Biochemist: Which surface does this 78-residue minibinder cover? Its target is a rubrerythrin diiron-binding domain-containing protein from unclassified Elusimicrobiota.

Target sequence: MKKINSLEFALNFEAKGTALYLKLAKNTKNIISKQLFYSLASQEVDHAKKADEIYEVLGKGEKNKNVLSKILPSVELSLKEFFLKAKNIDLKKDIQNIKGYELAMEMEIKGYNVYKNFSKDANNVLESNFFEKLMAQEKEHLDSLRNVYYYLTDTGDWFEEEESKVWSWMNI

Starting binder: MKEKDDEDREEARKELREFFDEQVEEFRKIYKLIEKIREALSNDETVEEAEEEIDEELENQVESIEEIIEAREEKRED

Structure prediction before any mutation:
Amino acid sequence: MKKINSLEFALNFEAKGTALYLKLAKNTKNIISKQLFYSLASQEVDHAKKADEIYEVLGKGEKNKNVLSKILPSVELSLKEFFLKAKNIDLKKDIQNIKGYELAMEMEIKGYNVYKNFSKDANNVLESNFFEKLMAQEKEHLDSLRNVYYYLTDTGDWFEEEESKVWSWMNI
Amino acid sequence: MKEKDDEDREEARKELREFFDEQVEEFRKIYKLIEKIREALSNDETVEEAEEEIDEELENQVESIEEIIEAREEKRED
């Protein structure tokens, strides 16, 4: 069986991620969760656009062109700005949809592992660098989900994931 | 590795690529709505109108993507 092109897989995966985050965002009333999921949806849309840009460049034979669209602000920075502006809002109101966080974390872990393999198997620098960037961003998305989940549930239980980043600014 | 099977897989790849070209244009529209929503949330403003605008398109898009992927996978298993 012929292997699916890794960029075609990435386009599909990021489109599904966008759809998941938009659905989770629409269906939650908790405002910081809603902001998180919409921010993550924006990131997934950006990933799909960048995969399409690289796919088109490679299809035209421009294999050494290193042109990616501008990088969006990180999810952490976006949420920090929101958190600081929202100090008169009860950010823990209407906590629902904990299963949505679990589904999202599973998706991000899958993306991380798949993109790690695509980066290793890439035959050119443009693809390799793209997948390394996506892999790192999937890790940041996972960290974002864990930090907001921890904040909302007041649990001291960190998920057992090596090198997870903890957002100290959420411990207020 | 039949010649017909290789042609079927190549056609499926082309169909998926064309599908995603169309989806990227739709996601550009969704991206602008998402950014509008994020700004409104930051200003403690209502977002229901923008959420309604995305909602039906999102469900149709997810169903369409899933149907296309399932059709591609069934062809490959044959």
């Amino acid at each position: 069986m012929k292997k699916i092109n890794s960029l075609e897989f990435a386009l599909n995966f990021e489109a599904k991620g966008t759809a998941l985050y938009l659905k989770l965002a629409k269906n939650t009333k908790n405002i910081i969760s809603k902001q998180l999921f919409y921010s993550l949806a924006s990131q997934e849309v950006d990933h799909a656009k960048k995969a399409d840009e690289i796919y088109e460049v490679l299809g035209k034979g421009e294999k050494n062109k290193n042109v990616l669209s501008k990088i969006l602000p990180s999810v952490e920075l976006s949420l920090k700005e929101f958190f600081l502006k929202a100090k008169n809002i009860d950010l823990k109101k209407d906590i629902q949809n904990i299963k949505g966080y679990e589904l999202a974390m599973e998706m991000e872990i899958k993306g991380y592992n798949v993109y790690k393999n695509f980066s290793k198997d890439a035959n050119n620098v443009l693809e390799s660098n793209f997948f390394e960037k996506l892999m790192a961003q999937e890790k940041e998305h996972l960290d974002s989900l864990r930090n907001v989940y921890y904040y909302l549930t007041d649990t001291g239980d960190w998920f057992e994931e090596e090198e997870s980043k903890v957002w100290s600014w959420m411990n207020i | 590795m039949k010649e017909k099977d290789d042609e079927d897989r190549e056609e499926a790849r082309k169909e998926l690529r064309e599908f995603f070209d169309e989806q990227v244009e739709e996601f550009r529209k969704i991206y602008k709505l998402i950014e509008k929503i994020r700004e409104a949330l930051s200003n403690d403003e209502t977002v229901e109108e923008a959420e309604e605008e995305i909602d039906e398109e999102l469900e149709n898009q997810v169903e369409s993507i899933e149907e296309i992927i399932e059709a591609r996978e069934e062809k490959r298993e044959d």

Structural biologist: Its two helices cover a mostly helical face, where target L11, A15, L22, Y38 and V45 form a nonpolar strip bordered by charges such as K26, K34 and D52. Every structure and binding effect we discuss is computed, not measured.

Biochemist: Is swapping binder F20->M with Y31->R harmful or helpful?

Structural biologist: Neither, the predictions suggest, so the start remains the incumbent, our best so far. The binder shifts, position 20 moves from target L11 to V45, and position 31 trades packing for a salt bridge to target D46. Binder R17 gains salt bridges while E35 loses a hydrogen bond, so the changes may cancel.

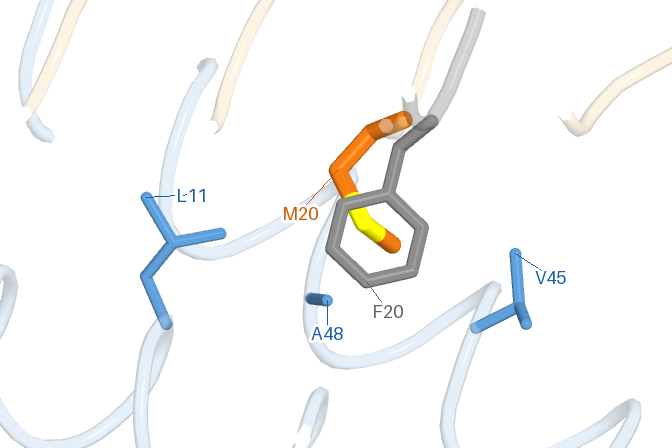
F20->M near target L11, V45 and A48, with the old binder overlaid on the new pose, old side chain gray, new orange and target residues blue. Here and below, any dashes link polar atoms that lie close in one sampled model; the text follows the consensus of the predictions, so the two can differ.

Biochemist: What happens to binding with F20->Y and D44->E?

Structural biologist: It's predicted to weaken. Binder F20 rests against target L11, while loop residue 44 has no steady partner. Tyrosine's hydroxyl may suit that nonpolar spot poorly, but the variant has no reliable placement to check.

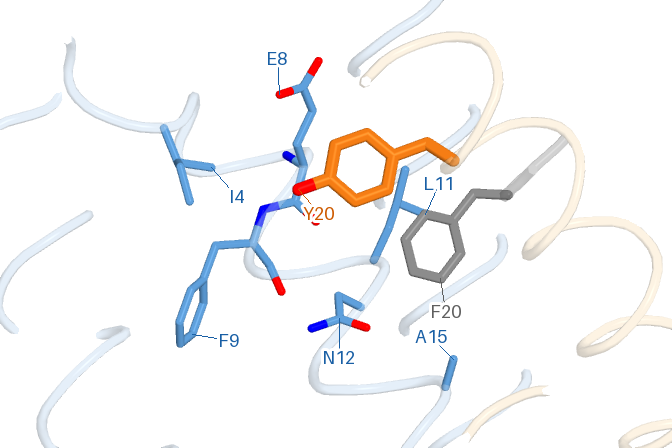
F20->Y, overlaid on the earlier pose near target E8, L11 and N12.

Biochemist: Which direction does binding move with L41->S and L58->W?

Structural biologist: Sharply downward, as modelled. Binder L41 nestles among target I31, K34, Q35 and Y38, and binder L58 covers target A19 and L22. Serine could leave a gap and tryptophan could crowd, though the new arrangement is uncertain.

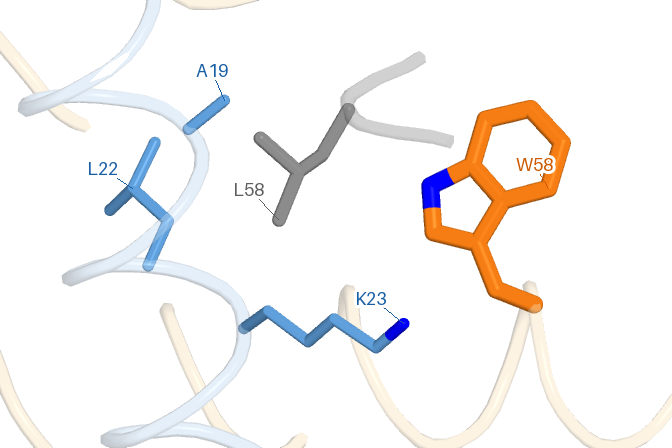
L58->W, overlaid on the earlier pose near target A19, L22 and K23.

Biochemist: Does Y31->R with E51->Q hurt or help?

Structural biologist: Neither, by prediction, though the binder sits differently. Binder E51 had a salt bridge to target K34 and a hydrogen bond to Y38; neutral glutamine bonds to the target's K29 backbone instead. Binder R31 only grazes target Y38.

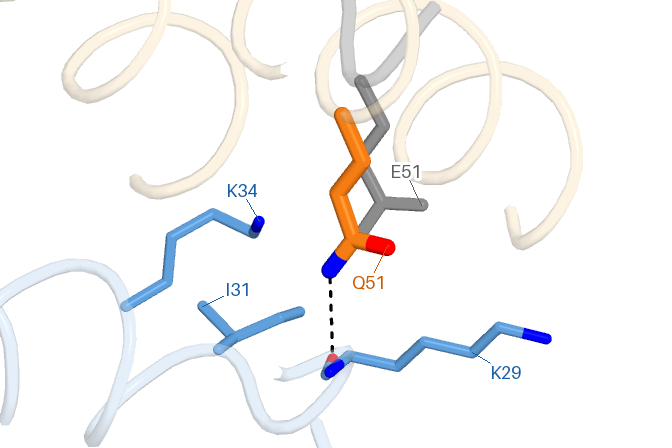
E51->Q near target K29, I31 and K34, with the old binder overlaid on the new pose.

Biochemist: What if we go with R13->Y and I65->K?

Structural biologist: Predicted binding is roughly unchanged. Binder position 13, previously unengaged, now lies against target Y55 and G59, while 65 stays marginal. The pose shifts, and contacts gained elsewhere may offset those lost.

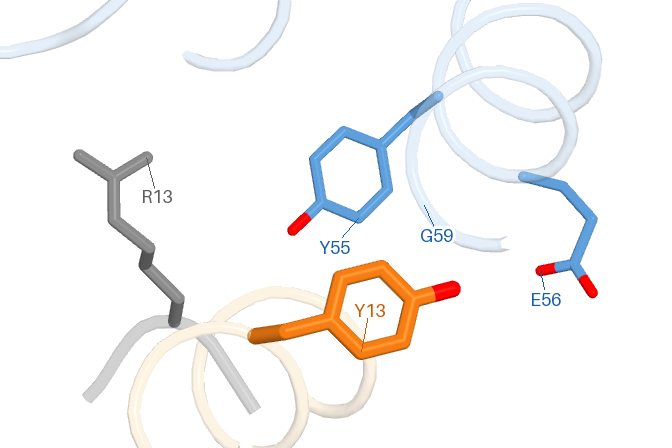
R13->Y near target Y55, E56 and G59, with the old binder overlaid on the new pose.

Biochemist: Which way does binding move with R13->E and L58->R?

Structural biologist: Nowhere; the prediction stays flat. Binder E13 just brushes target Y55. Arginine keeps leucine's contacts with target A19 and L22, probably through its hydrocarbon stem.

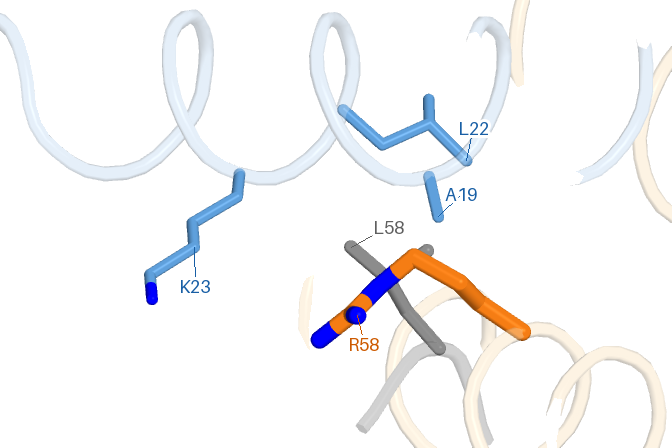
L58->R beside target A19, L22 and K23.

Biochemist: Is F20->Y with E51->R harmful or helpful?

Structural biologist: Harmful, the predictions say, with no dependable pose. Arginine puts a positive charge where glutamate paired with target K34, so repulsion is plausible. But tyrosine again replaces the phenylalanine on target L11, so either swap could be responsible.

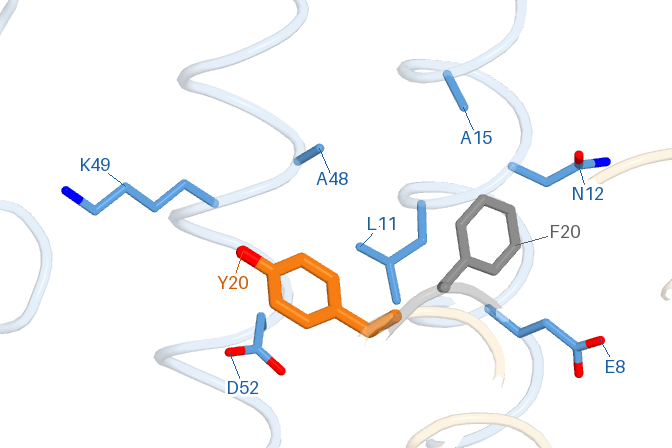
F20->Y near target L11, A15, A48 and D52.

Biochemist: What happens with R9->E and L41->V?

Structural biologist: Modelled binding gets weaker, and the placement becomes doubtful. Binder R9 hardly reaches target M1, whereas binder L41 is well surrounded. Valine is shorter and less suited to helices, which might loosen the fit against target I31 and Y38.

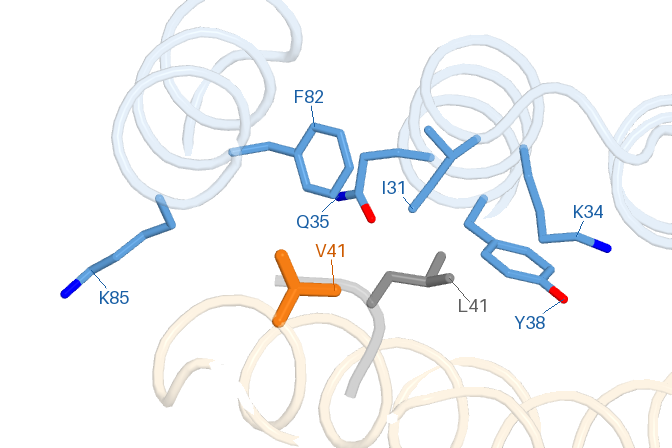
L41->V near target I31, K34, Q35 and Y38.

Biochemist: Where does binding go with I34->N and I69->R?

Structural biologist: Far downward, by prediction. Binder I34 sits among target L22, Y38, A41 and S42, and binder I69 meets target N12. Burying a polar amide at 34 is probably costly, though no trustworthy pose shows it.

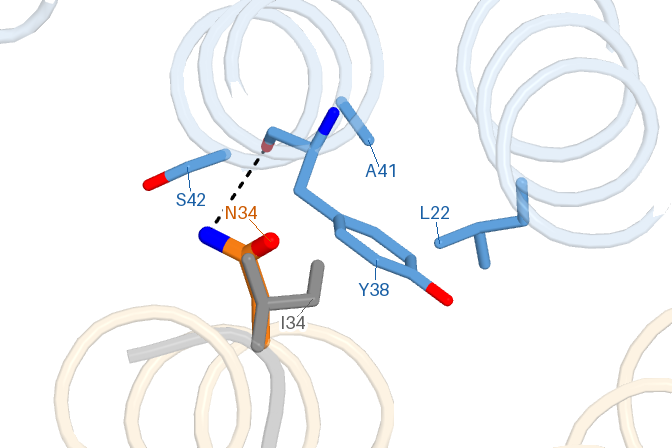
I34->N among target L22, Y38, A41 and S42.

Biochemist: Does F20->P with I34->V help or hurt?

Structural biologist: It's predicted to hurt, so the start is still the incumbent. Proline removes the ring on target L11 and may kink the binder's first helix, while valine offers target L22 and Y38 less surface. The resulting geometry is unresolved.

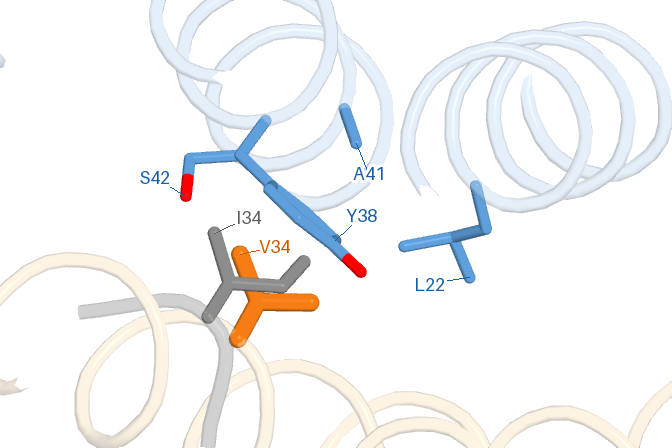
I34->V among target L22, Y38, A41 and S42.

Biochemist: What happens to binding with D55->E and E57->A?

Structural biologist: It improves in the predictions, and this variant becomes the incumbent. Binder D55 merely leaned on target K26; glutamate, one carbon longer, makes a salt bridge. Position 57 has no steady contact either way, but alanine may stabilize the helix, so both swaps could contribute.

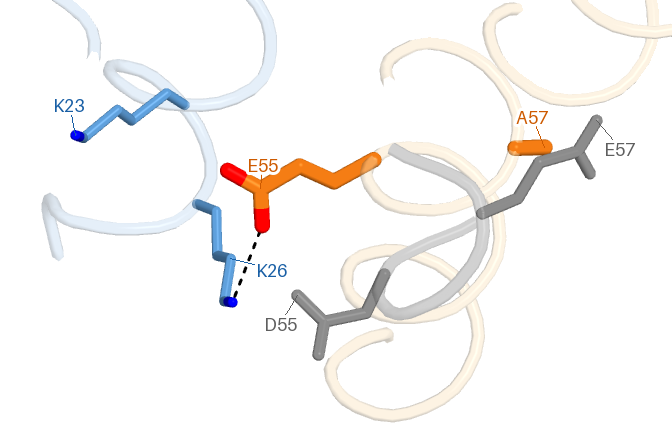
D55->E and E57->A, with target K23 and K26.

Biochemist: From that incumbent, which direction with F27->M and S42->N?

Structural biologist: Downward, as computed. Binder F27 spans target L11, A15, V45, A48 and K49; methionine loses L11 and K49. Binder position 42 keeps its hydrogen bond to target Q35, making reduced packing the likelier cause.

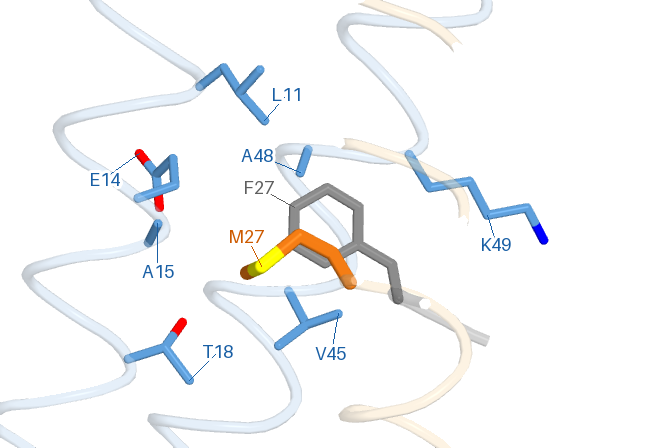
F27->M near target L11, A15, V45, A48 and K49.

Biochemist: Is F27->Y with E35->D harmful or helpful?

Structural biologist: Very harmful, by prediction. Tyrosine brings a hydroxyl into a largely nonpolar patch, and aspartate may be too short for glutamate's hydrogen bond to target S42. Without a credible pose, both are inferences.

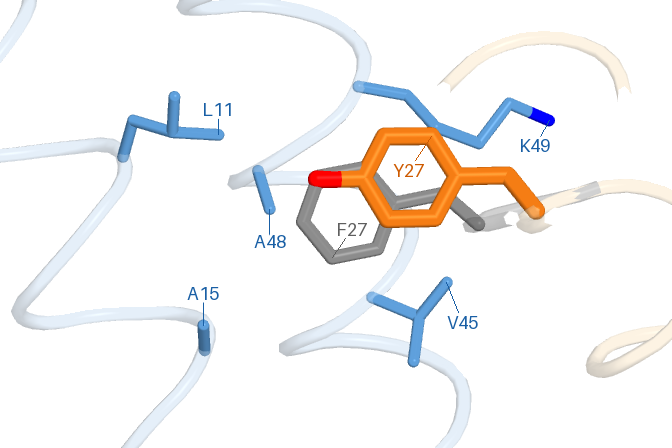
F27->Y, overlaid on the earlier pose near target L11, A15 and V45.

Biochemist: What if we choose E51->L and E63->W?

Structural biologist: Expected binding gets much weaker, with no settled placement. Leucine cannot reproduce glutamate's polar bonds to target K34 and Y38. Binder E63 had no steady partner, so contacts say little about the tryptophan.

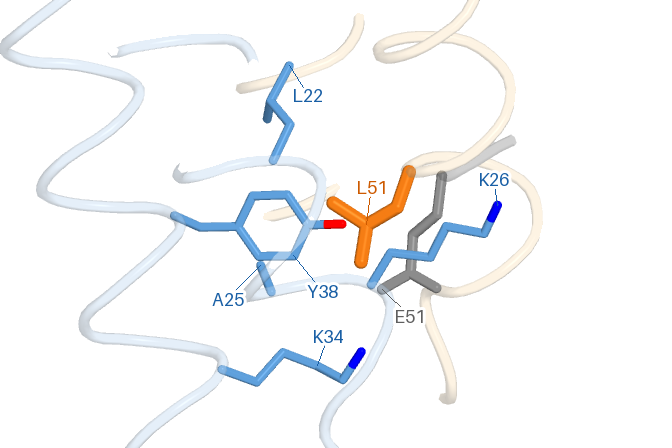
E51->L, overlaid on the earlier pose near target K26, K34 and Y38.

Biochemist: Which way does binding move with F27->W and E51->S?

Structural biologist: Steeply downward in the predictions, and the pose is unclear. Tryptophan may be too bulky between target A15 and V45, while serine gives up the charge that paired with target K34.

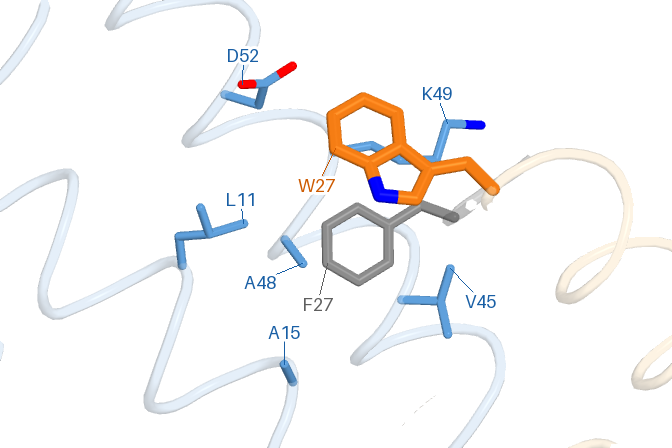
F27->W, overlaid on the earlier pose near target A15, V45 and A48.

Biochemist: Does F27->L with L41->M hurt or help?

Structural biologist: It's predicted to hurt badly. Leucine offers less surface to the patch around target V45, and flexible methionine may fit less snugly by target Y38. Disturbing both sites may be too much, but the new contacts are unknown.

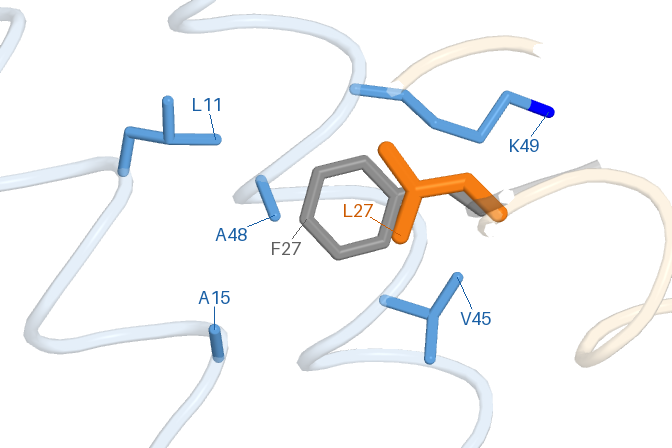
F27->L, overlaid on the earlier pose near target L11, V45 and A48.

Biochemist: What happens to binding with F27->L and R72->Y?

Structural biologist: It improves, as modelled, giving a new incumbent. Binder L27 only skims target V45 and A48, while position 72 trades a salt bridge with target E8 for packing against K2 and I4. The binder shifts, shedding some first-helix contacts. Since F27->L also appears in the previous variant, tyrosine may be compensating, but neither swap is tested alone.

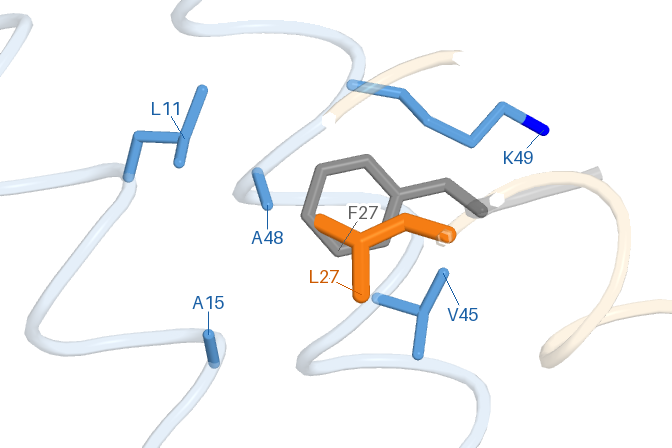
F27->L near target L11, A15, V45 and A48.

Biochemist: Which design comes out best overall?

Structural biologist: That one, carrying F27->L, D55->E, E57->A and R72->Y. Its predicted binding is far better than the start's, and its interface is modelled with confidence.

Final binder: MKEKDDEDREEARKELREFFDEQVEELRKIYKLIEKIREALSNDETVEEAEEEIEEALENQVESIEEIIEAYEEKRED

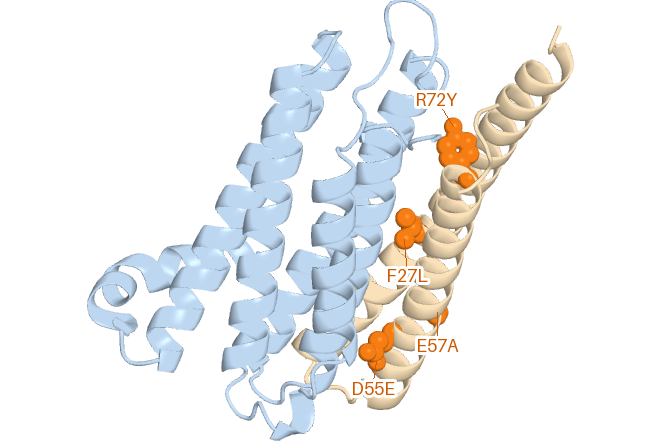
The final complex, with target pale blue, binder pale orange and side chains that differ from the start as orange spheres.

Biochemist: So what does this target want from a binder?

Structural biologist: The predictions favor nonpolar side chains around target L22 and Y38, especially binder I34 and L41, with F20 against target L11. Beside them, they favor glutamates at binder 51 and 55, facing target K34 and K26 respectively. Binder 58 accepts leucine or arginine. Position 27 suits phenylalanine, or leucine when accompanied by tyrosine at 72 against the target's N-terminal loop.

They disfavor variants with smaller or polar residues at binder 34 and 41, tyrosine or proline at 20, and methionine or larger rings at 27. Losing the acid at 51 is tolerated only in the glutamine variant, which sits differently. Because the swaps all come in pairs, each preference remains an inference.